Mutating a minibinder against a GIY-YIG domain protein

The starting design was a 94-residue minibinder that laid strands, loops and a helix against a GIY-YIG domain-containing protein from Alteromonadaceae.

Target: MAQSITANAGSTHQGSINTQWYLYLIENKLGQLYTGITTEPKRRIAQHRGELKGGAKALKGKSPLVFRAVFEVANKSEASKLEYAVKKMSRLQKDNIINKGQLNELPCIKSQFDV

Starting binder: MSYEDFEVIYEGELIPNEKYDEVYTKLVLLRDPEYNDIFARIYAVRGGKEYELDAQLLGEFKNLSEEEKEKIVKFIYEQYKDGILEWLEEAESQ

Co-folded model of the target and the binder:
């Protein structure tokens, strides 16, 4: 069904009801990792790829971009705290998260997002 | 990346860093009118140059009060203030 992005994006009510937050790790063409949070991982990576406006400068011109990890987080406050913590991690620590498919008690769900 | 097409809903003053002289942080909150995404663009300012450190998605907030904006800005500032030099090094190596 080709409605996944449009219908799900249209059904997401940012700041008004139970909005699902995610923390992600994106790998660029140079193998570097970028940490971020979002409510819509597919739209966010499209922004980073330059397909939509709003991408981070650090990822500009560094396609292909791929998710190496995605985690559901309970709420925005927790997502922000985890983003801070993960951004400060060494590359080795981030590789461990990716290889184990786990951040704290959160399982990686990157397989639920398009390639 | 330019924010010319986005609505500026908050533009902060330069915030001096408590540890590093002549390093400042600036936060700008922007709304993309197409998707109603609210972004925080985080900049370091040093030597009269602005370096974009990150662009965080905050979600969709149609009716943020000035108090809510200030709380968001303070929270995001805390994310970057202690590691600002590491962030600058990465930004400058673009």
């Amino acid at each position: 069904m080709a409605q996944s992005i449009t219908a799900n994006a249209g059904s997401t009510h940012q700041g008004s009801i139970n909005t699902q937050w995610y923390l992600y790790l994106i790998e660029n063409k140079l193998g570097q990792l970028y940490t971020g949070i979002t409510t819509e991982p597919k739209r966010r990576i499209a922004q980073h790829r330059g397909e939509l406006k709003g991408g981070a400068k650090a990822l500009k011109g560094k396609s292909p971009l791929v998710f190496r990890a995605v985690f559901e987080v309970a709420n925005k406050s927790e997502a922000s705290k985890l983003e801070y913590a993960v951004k400060k991690m060494s590359r080795l620590q981030k590789d461990n998260i990716i290889n184990k498919g786990q951040l704290n008690e959160l399982p990686c769900i990157k397989s639920q997002f398009d390639v | 990346m330019s924010y010319e097409d986005f609505e500026v809903i908050y533009e902060g003053e330069l915030i001096p860093n408590e540890k590093y002289d002549e390093v400042y942080t600036k936060l700008v909150l922007l709304r993309d009118p197409e998707y109603n995404d609210i972004f925080a663009r985080i900049y370091a300012v040093r030597g009269g140059k602005e370096y974009e450190l990150d662009a965080q998605l905050l979600g969709e907030f149609k009716n943020l009060s000035e108090e809510e904006k200030e709380k968001i800005v303070k929270f995001i500032y805390e994310q970057y203030k202690d590691g600002i030099l590491e962030w600058l090094e990465e930004a400058e190596s673009q």

The binder's fourth strand, including D54 and L57, ran past the target's Y34, T38 and R44. On its third strand, D37 formed a salt bridge with target R43, and F39 rested on target Q47 and G54. Binder loop residues met target K53, while the first helix reached target S80 and K87.

All structures and binding outcomes here were computed, and none was checked by experiment. Each mutant was built on the best design so far, called the reference, and compared with it. Mutations always refer to the binder.

The first mutant, Q79->K, altered a helix glutamine that grazed target S80 and Y84. The binder likely ranked below the reference, and the model could not place it reliably. An added positive charge may have been unwelcome near the lysines of that target helix.

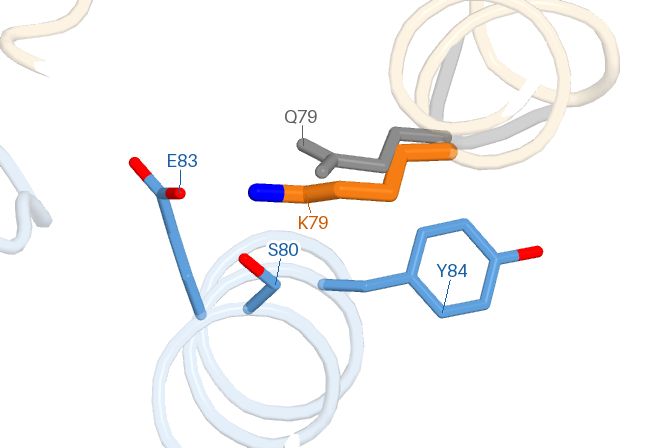
Q79->K beside target S80, E83 and Y84, with the old side chain gray, the new one orange and target residues blue. Each close-up shows one of several predicted models, with close polar atoms joined by dashes; some don't hold up in repeat predictions, and the text doesn't count them.

D54->F + L57->F + E60->T changed the fourth strand. D54 had hydrogen-bonded to target Y34 and paired with K87, close to the like-charged E83. L57 had rested on target T38, and E60 had brushed target Q14 and G15. The predicted interface was far better, and this mutant became the reference. In a shifted pose, F57 spread across target W21, I37, T38 and T39, F54 lay against target K87, and T60 skimmed target R43. The broader coverage by F57 was a plausible cause, but this mutant alone could not apportion credit.

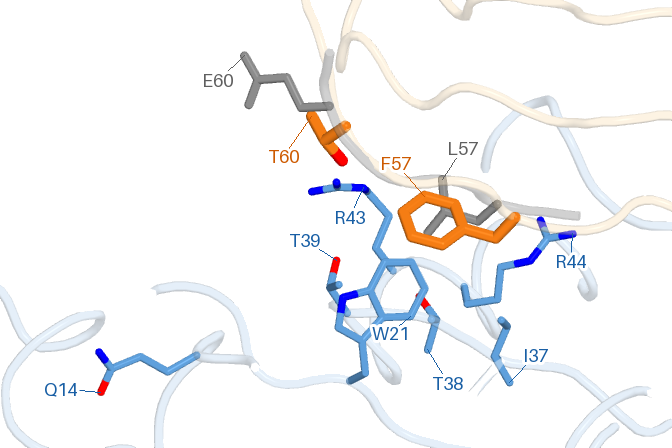
L57->F and E60->T among target W21, I37, T38, T39 and R43.

G83->M replaced a helix glycine that scarcely reached target Y84 and K88. By the model's reckoning, the mutant was a far stronger binder, and it was carried forward. M83 packed against target Y84, K87 and K88, although binder A55 lost its backbone hydrogen bonds. The flexible, nonpolar methionine probably filled vacant space beside the tyrosine ring and the hydrocarbon stems of the lysines.

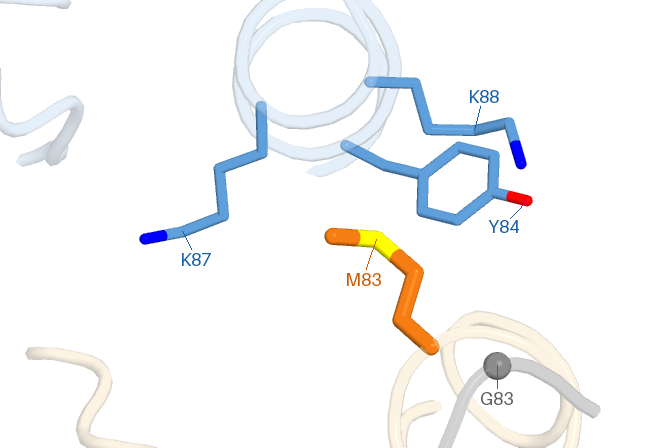
G83->M beside target Y84, K87 and K88.

In E4->L + E52->Q + Y80->L, the loop residue E4 had engaged target K53 and the G54 backbone. E52, on the fourth strand, had packed on target K57 and hydrogen-bonded to its backbone, while Y80, on the helix, had leaned on target Y84. In terms of predicted binding, this was a large step backward. No dependable pose emerged. Losing acidic groups near target lysines or losing the aromatic ring could each have contributed.

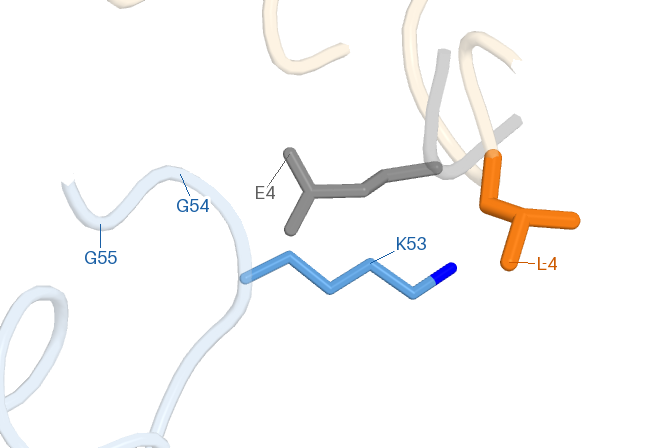
E4->L near target K53, G54 and G55.

F39->H + L58->W + T60->D involved the third and fourth strands. F39 had covered target R44, Q47 and G54, the L58 backbone had bonded to target K76, and T60 had lightly touched target T39 and R43. The combination was predicted to weaken binding. H39 retained only target G54, W58 packed on target K76 without the backbone bond, and D60 found no lasting partner. Reduced packing and the missing bond were both possible causes.

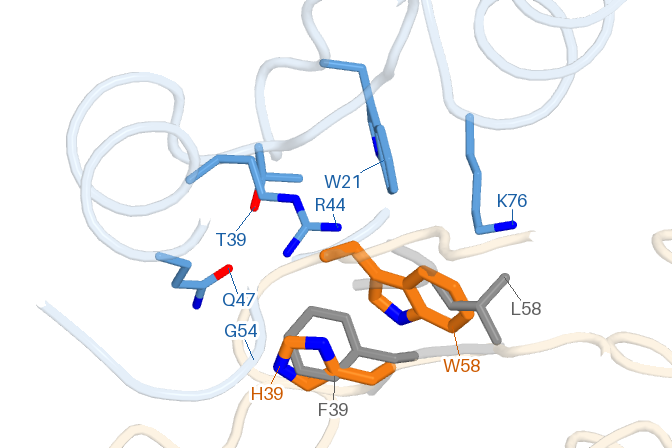
F39->H and L58->W with target R44, Q47, G54 and K76.

R41->N shortened a third-strand arginine that only just reached target G54 and G55. With this mutation, the binder likely ranked far below the reference. N41 made no consistent contact, the pose moved, and binder E4 lost its hold on target K53 and G54. The arginine may have helped position the binder against that target loop, despite touching it so lightly.

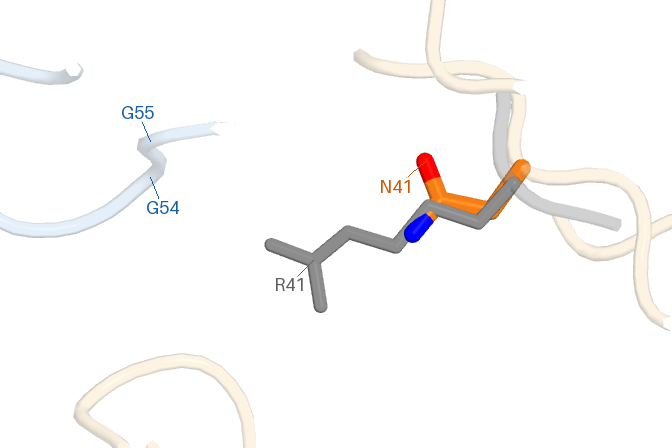
R41->N near target G54 and G55.

K62->E reversed the charge of a loop residue with no persistent target contact. The modelled interface was much worse than that of the reference. E62 brushed target Q14, and the pose shifted, costing the backbone bond from binder L58 to target K76 and the packing of binder F75 on target S80. The local contacts did not explain so large an effect.

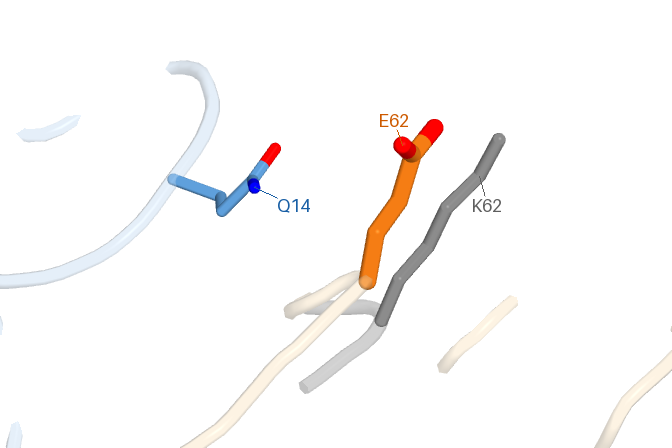
K62->E near target Q14.

F57->L restored the original leucine on the fourth strand, where phenylalanine had covered target W21, T38, T39 and R44. The model judged this mutant a far weaker binder. L57 reached only target T38. This single change isolated the value of F57, and suggested that the patch needed a broad, flat side chain to span it.

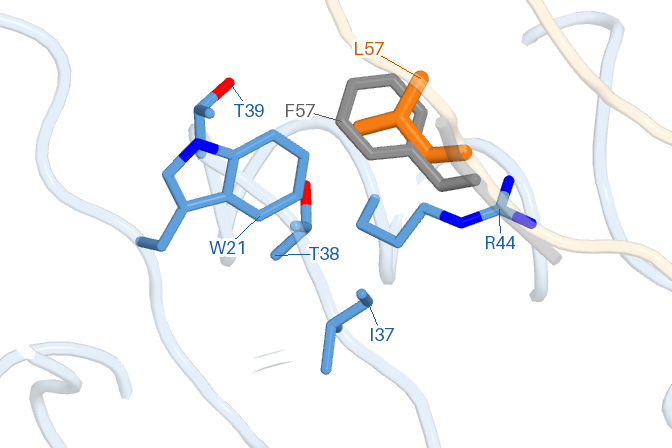
F57->L against target W21, T38, T39 and R44.

E52->Y replaced the fourth-strand glutamate that lay against target K57 and hydrogen-bonded to its backbone. For predicted binding, it was a major setback. The model found no convincing placement. A carboxylate is a good acceptor for a backbone NH and complements a nearby lysine, and a bulky neutral ring probably could not take over those roles.

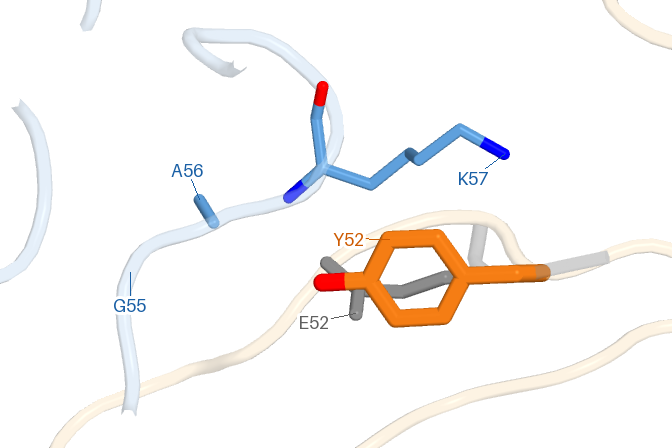
E52->Y beside target G55, A56 and K57.

Y80->R exchanged the helix tyrosine that rested on target Y84. The mutation was predicted to weaken binding greatly, and the pose became uncertain. Arginine would have given up aromatic packing and brought positive charge near target K87. The earlier leucine here had also lacked a ring, though it came with other mutations.

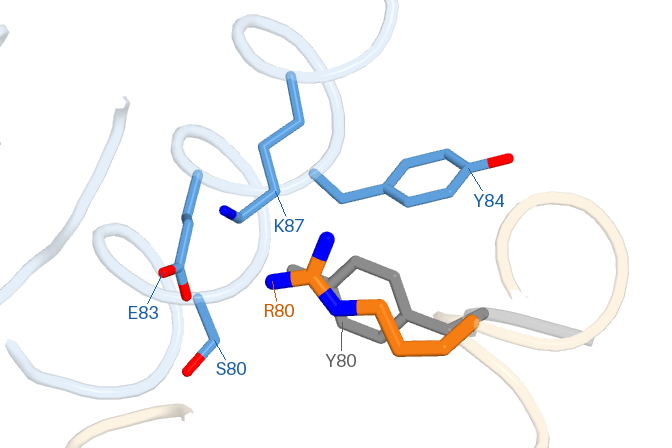
Y80->R near target S80, E83, Y84 and K87.

G59->F added a large side chain on the fourth strand, where glycine had made glancing contact with target W21. The binder likely ranked far below the reference and had no trustworthy pose. Perhaps there was no room for a ring, or the strand needed the backbone freedom of glycine.

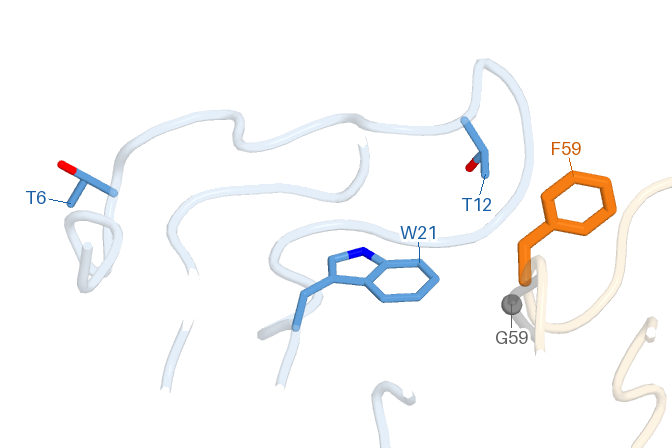
G59->F near target T6, T12 and W21.

T60->S removed a methyl group from the fourth-strand threonine that skimmed target T39 and R43. The predicted interface was about equal to that of the reference, which was retained. S60 hydrogen-bonded to target R43, while other contacts came and went, including a loss of packing between binder Y35 and target L52. Either small hydroxyl side chain seemed acceptable, and a new hydrogen bond did not guarantee a net gain.

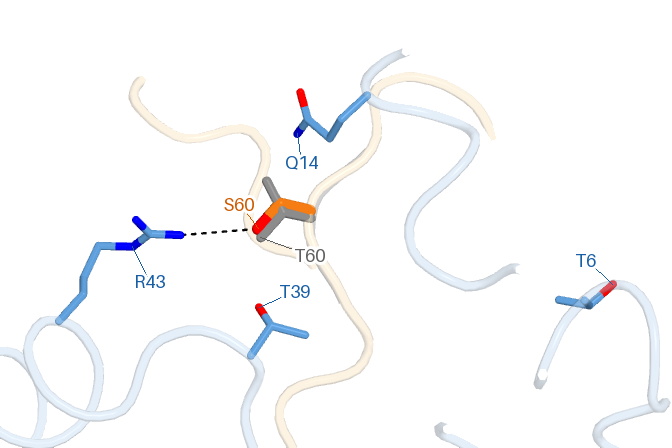
T60->S near target Q14, T39 and R43.

F54->D returned the original aspartate to the fourth strand, where phenylalanine now hardly touched target K87. By the model's reckoning, the mutant was a stronger binder, and it became the reference. D54 regained its hydrogen bond to target Y34 and its salt bridge with K87. As the pose adjusted, binder A55 recovered backbone bonds to target Y34 and R44. These polar pairings apparently outweighed any repulsion from target E83. The earlier D54->F had therefore probably been a liability carried along by a favorable combination.

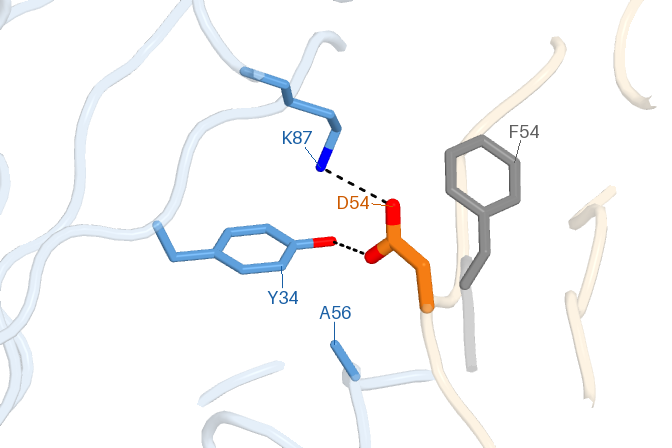
F54->D with target Y34, A56 and K87.

E4->D + F39->L + E52->P altered a loop and two strands. E4 had held target K53 and G54, F39 had covered target R44, Q47 and G54, and E52 had engaged target K57. Predicted binding took a large step backward, with no reliable pose. Aspartate has less reach, leucine offers no flat face, and proline tends to disrupt strands, but their effects could not be separated.

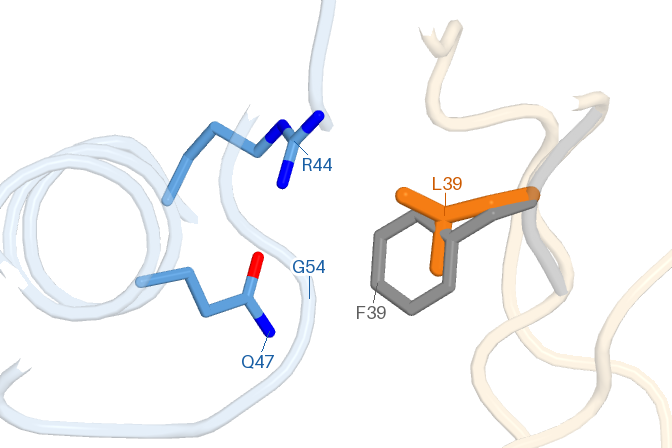
F39->L beside target R44, Q47 and G54.

D37->Q + D54->G + F57->I changed the third and fourth strands. D37 had paired with target R43 and Q47, D54 with target Y34 and K87, and F57 had lain across target W21, T38 and T39. This set was predicted to weaken binding severely. The binder adopted a different pose, with Q37 and I57 meeting target K88 and G54 grazing target S90. Removing the salt bridges and the ring together presumably left too little to hold the earlier arrangement.

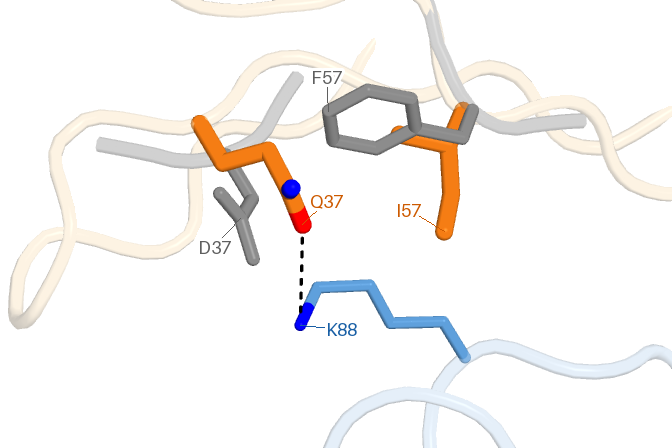
F57->I and D37->Q with target K88.

In D32->E + Y35->D + F57->I, the second-strand D32 had brushed target K53, the loop residue Y35 had packed on target R43 and L52, and F57 had covered the patch around target T38. The binder likely ranked far below the reference and could not be placed with confidence. Losing the ring at position 57 fitted the leucine result, although the other mutations may have added to the cost.

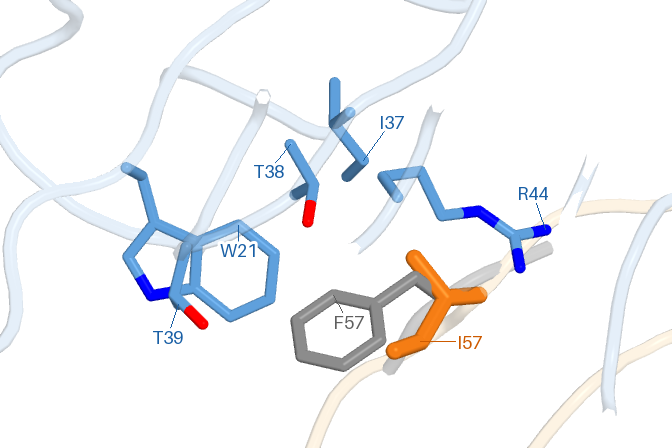
F57->I near target W21, T38, T39 and R44.

Q94->D changed the binder's C-terminal residue, which had only a faint contact with target K62. The modelled interface was worse than that of the reference. D94 formed no stable contact, and binder M83 lost its packing on target K88. An acid near a lysine did not ensure a salt bridge, and the reason for the decline remained unclear.

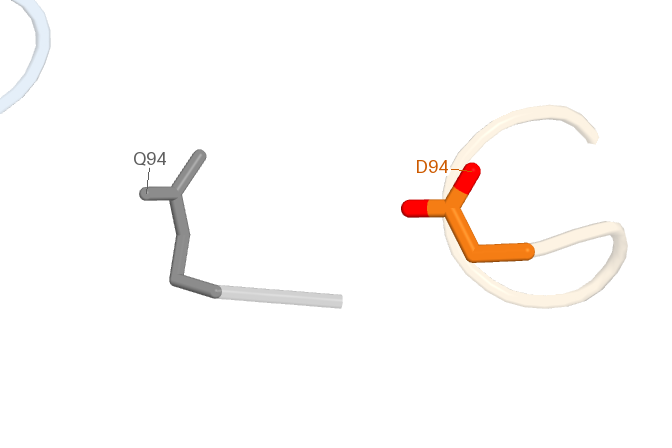
Q94->D, with no target residue close enough to be drawn.

Y35->D + Q56->D + Y80->I touched a loop, the fourth strand and the helix. Y35 had rested on target R43 and L52, Q56 had grazed target E83 and K87, and Y80 had packed on target Y84 and K87. The model rated this mutant a far weaker binder and gave it no dependable pose. The lost tyrosine rings and an acid placed near target E83 were all plausible contributors.

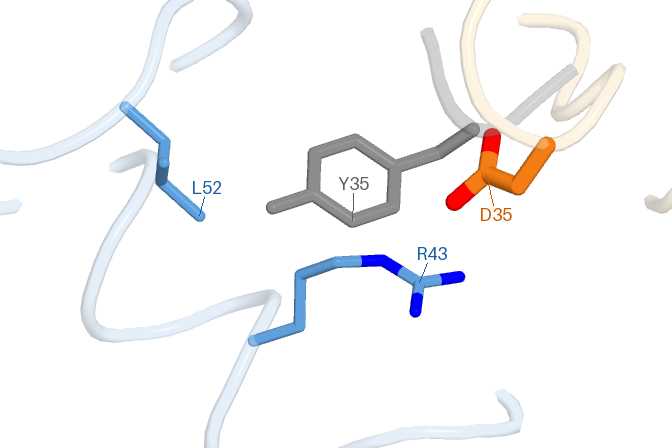
Y35->D beside target R43 and L52.

The best design overall was the reference established by F54->D. It differed from the start by L57->F + E60->T + G83->M, had a confidently modelled interface, and was predicted to bind far better.

Final binder: MSYEDFEVIYEGELIPNEKYDEVYTKLVLLRDPEYNDIFARIYAVRGGKEYELDAQFLGTFKNLSEEEKEKIVKFIYEQYKDMILEWLEEAESQ

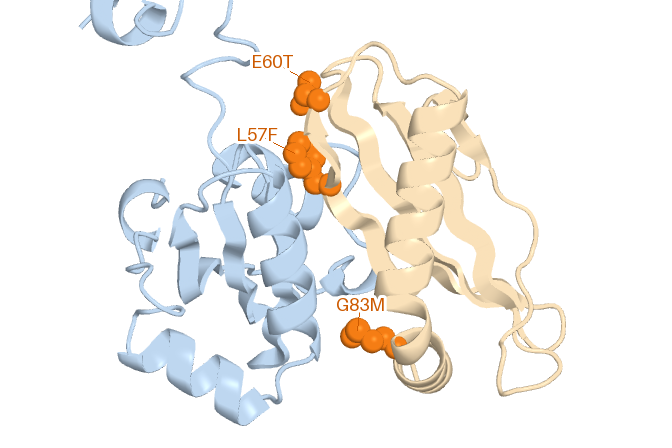
The final complex, with the target pale blue, the binder pale orange and side chains that differ from the start as orange spheres.

The predictions favored a broad aromatic at binder position 57 to span target W21, T38 and T39, and methionine at 83 to pack against target Y84, K87 and K88. They favored aspartate over phenylalanine at binder position 54, facing target Y34 and K87, glutamate at 52 for target K57, and tyrosine at 80 for target Y84. Threonine and serine served about equally at 60. Binder E4, Y35, D37 and F39 engaged the target surface around R43, Q47 and K53, but were mutated only in combinations, so the case for keeping each was less direct.

The predictions argued against positive charge at binder positions 79 and 80, bulk at 59, and a smaller aliphatic side chain at 57. They also favored keeping binder R41, K62 and Q94, whose replacement was costly even though they made little or no direct contact with the target.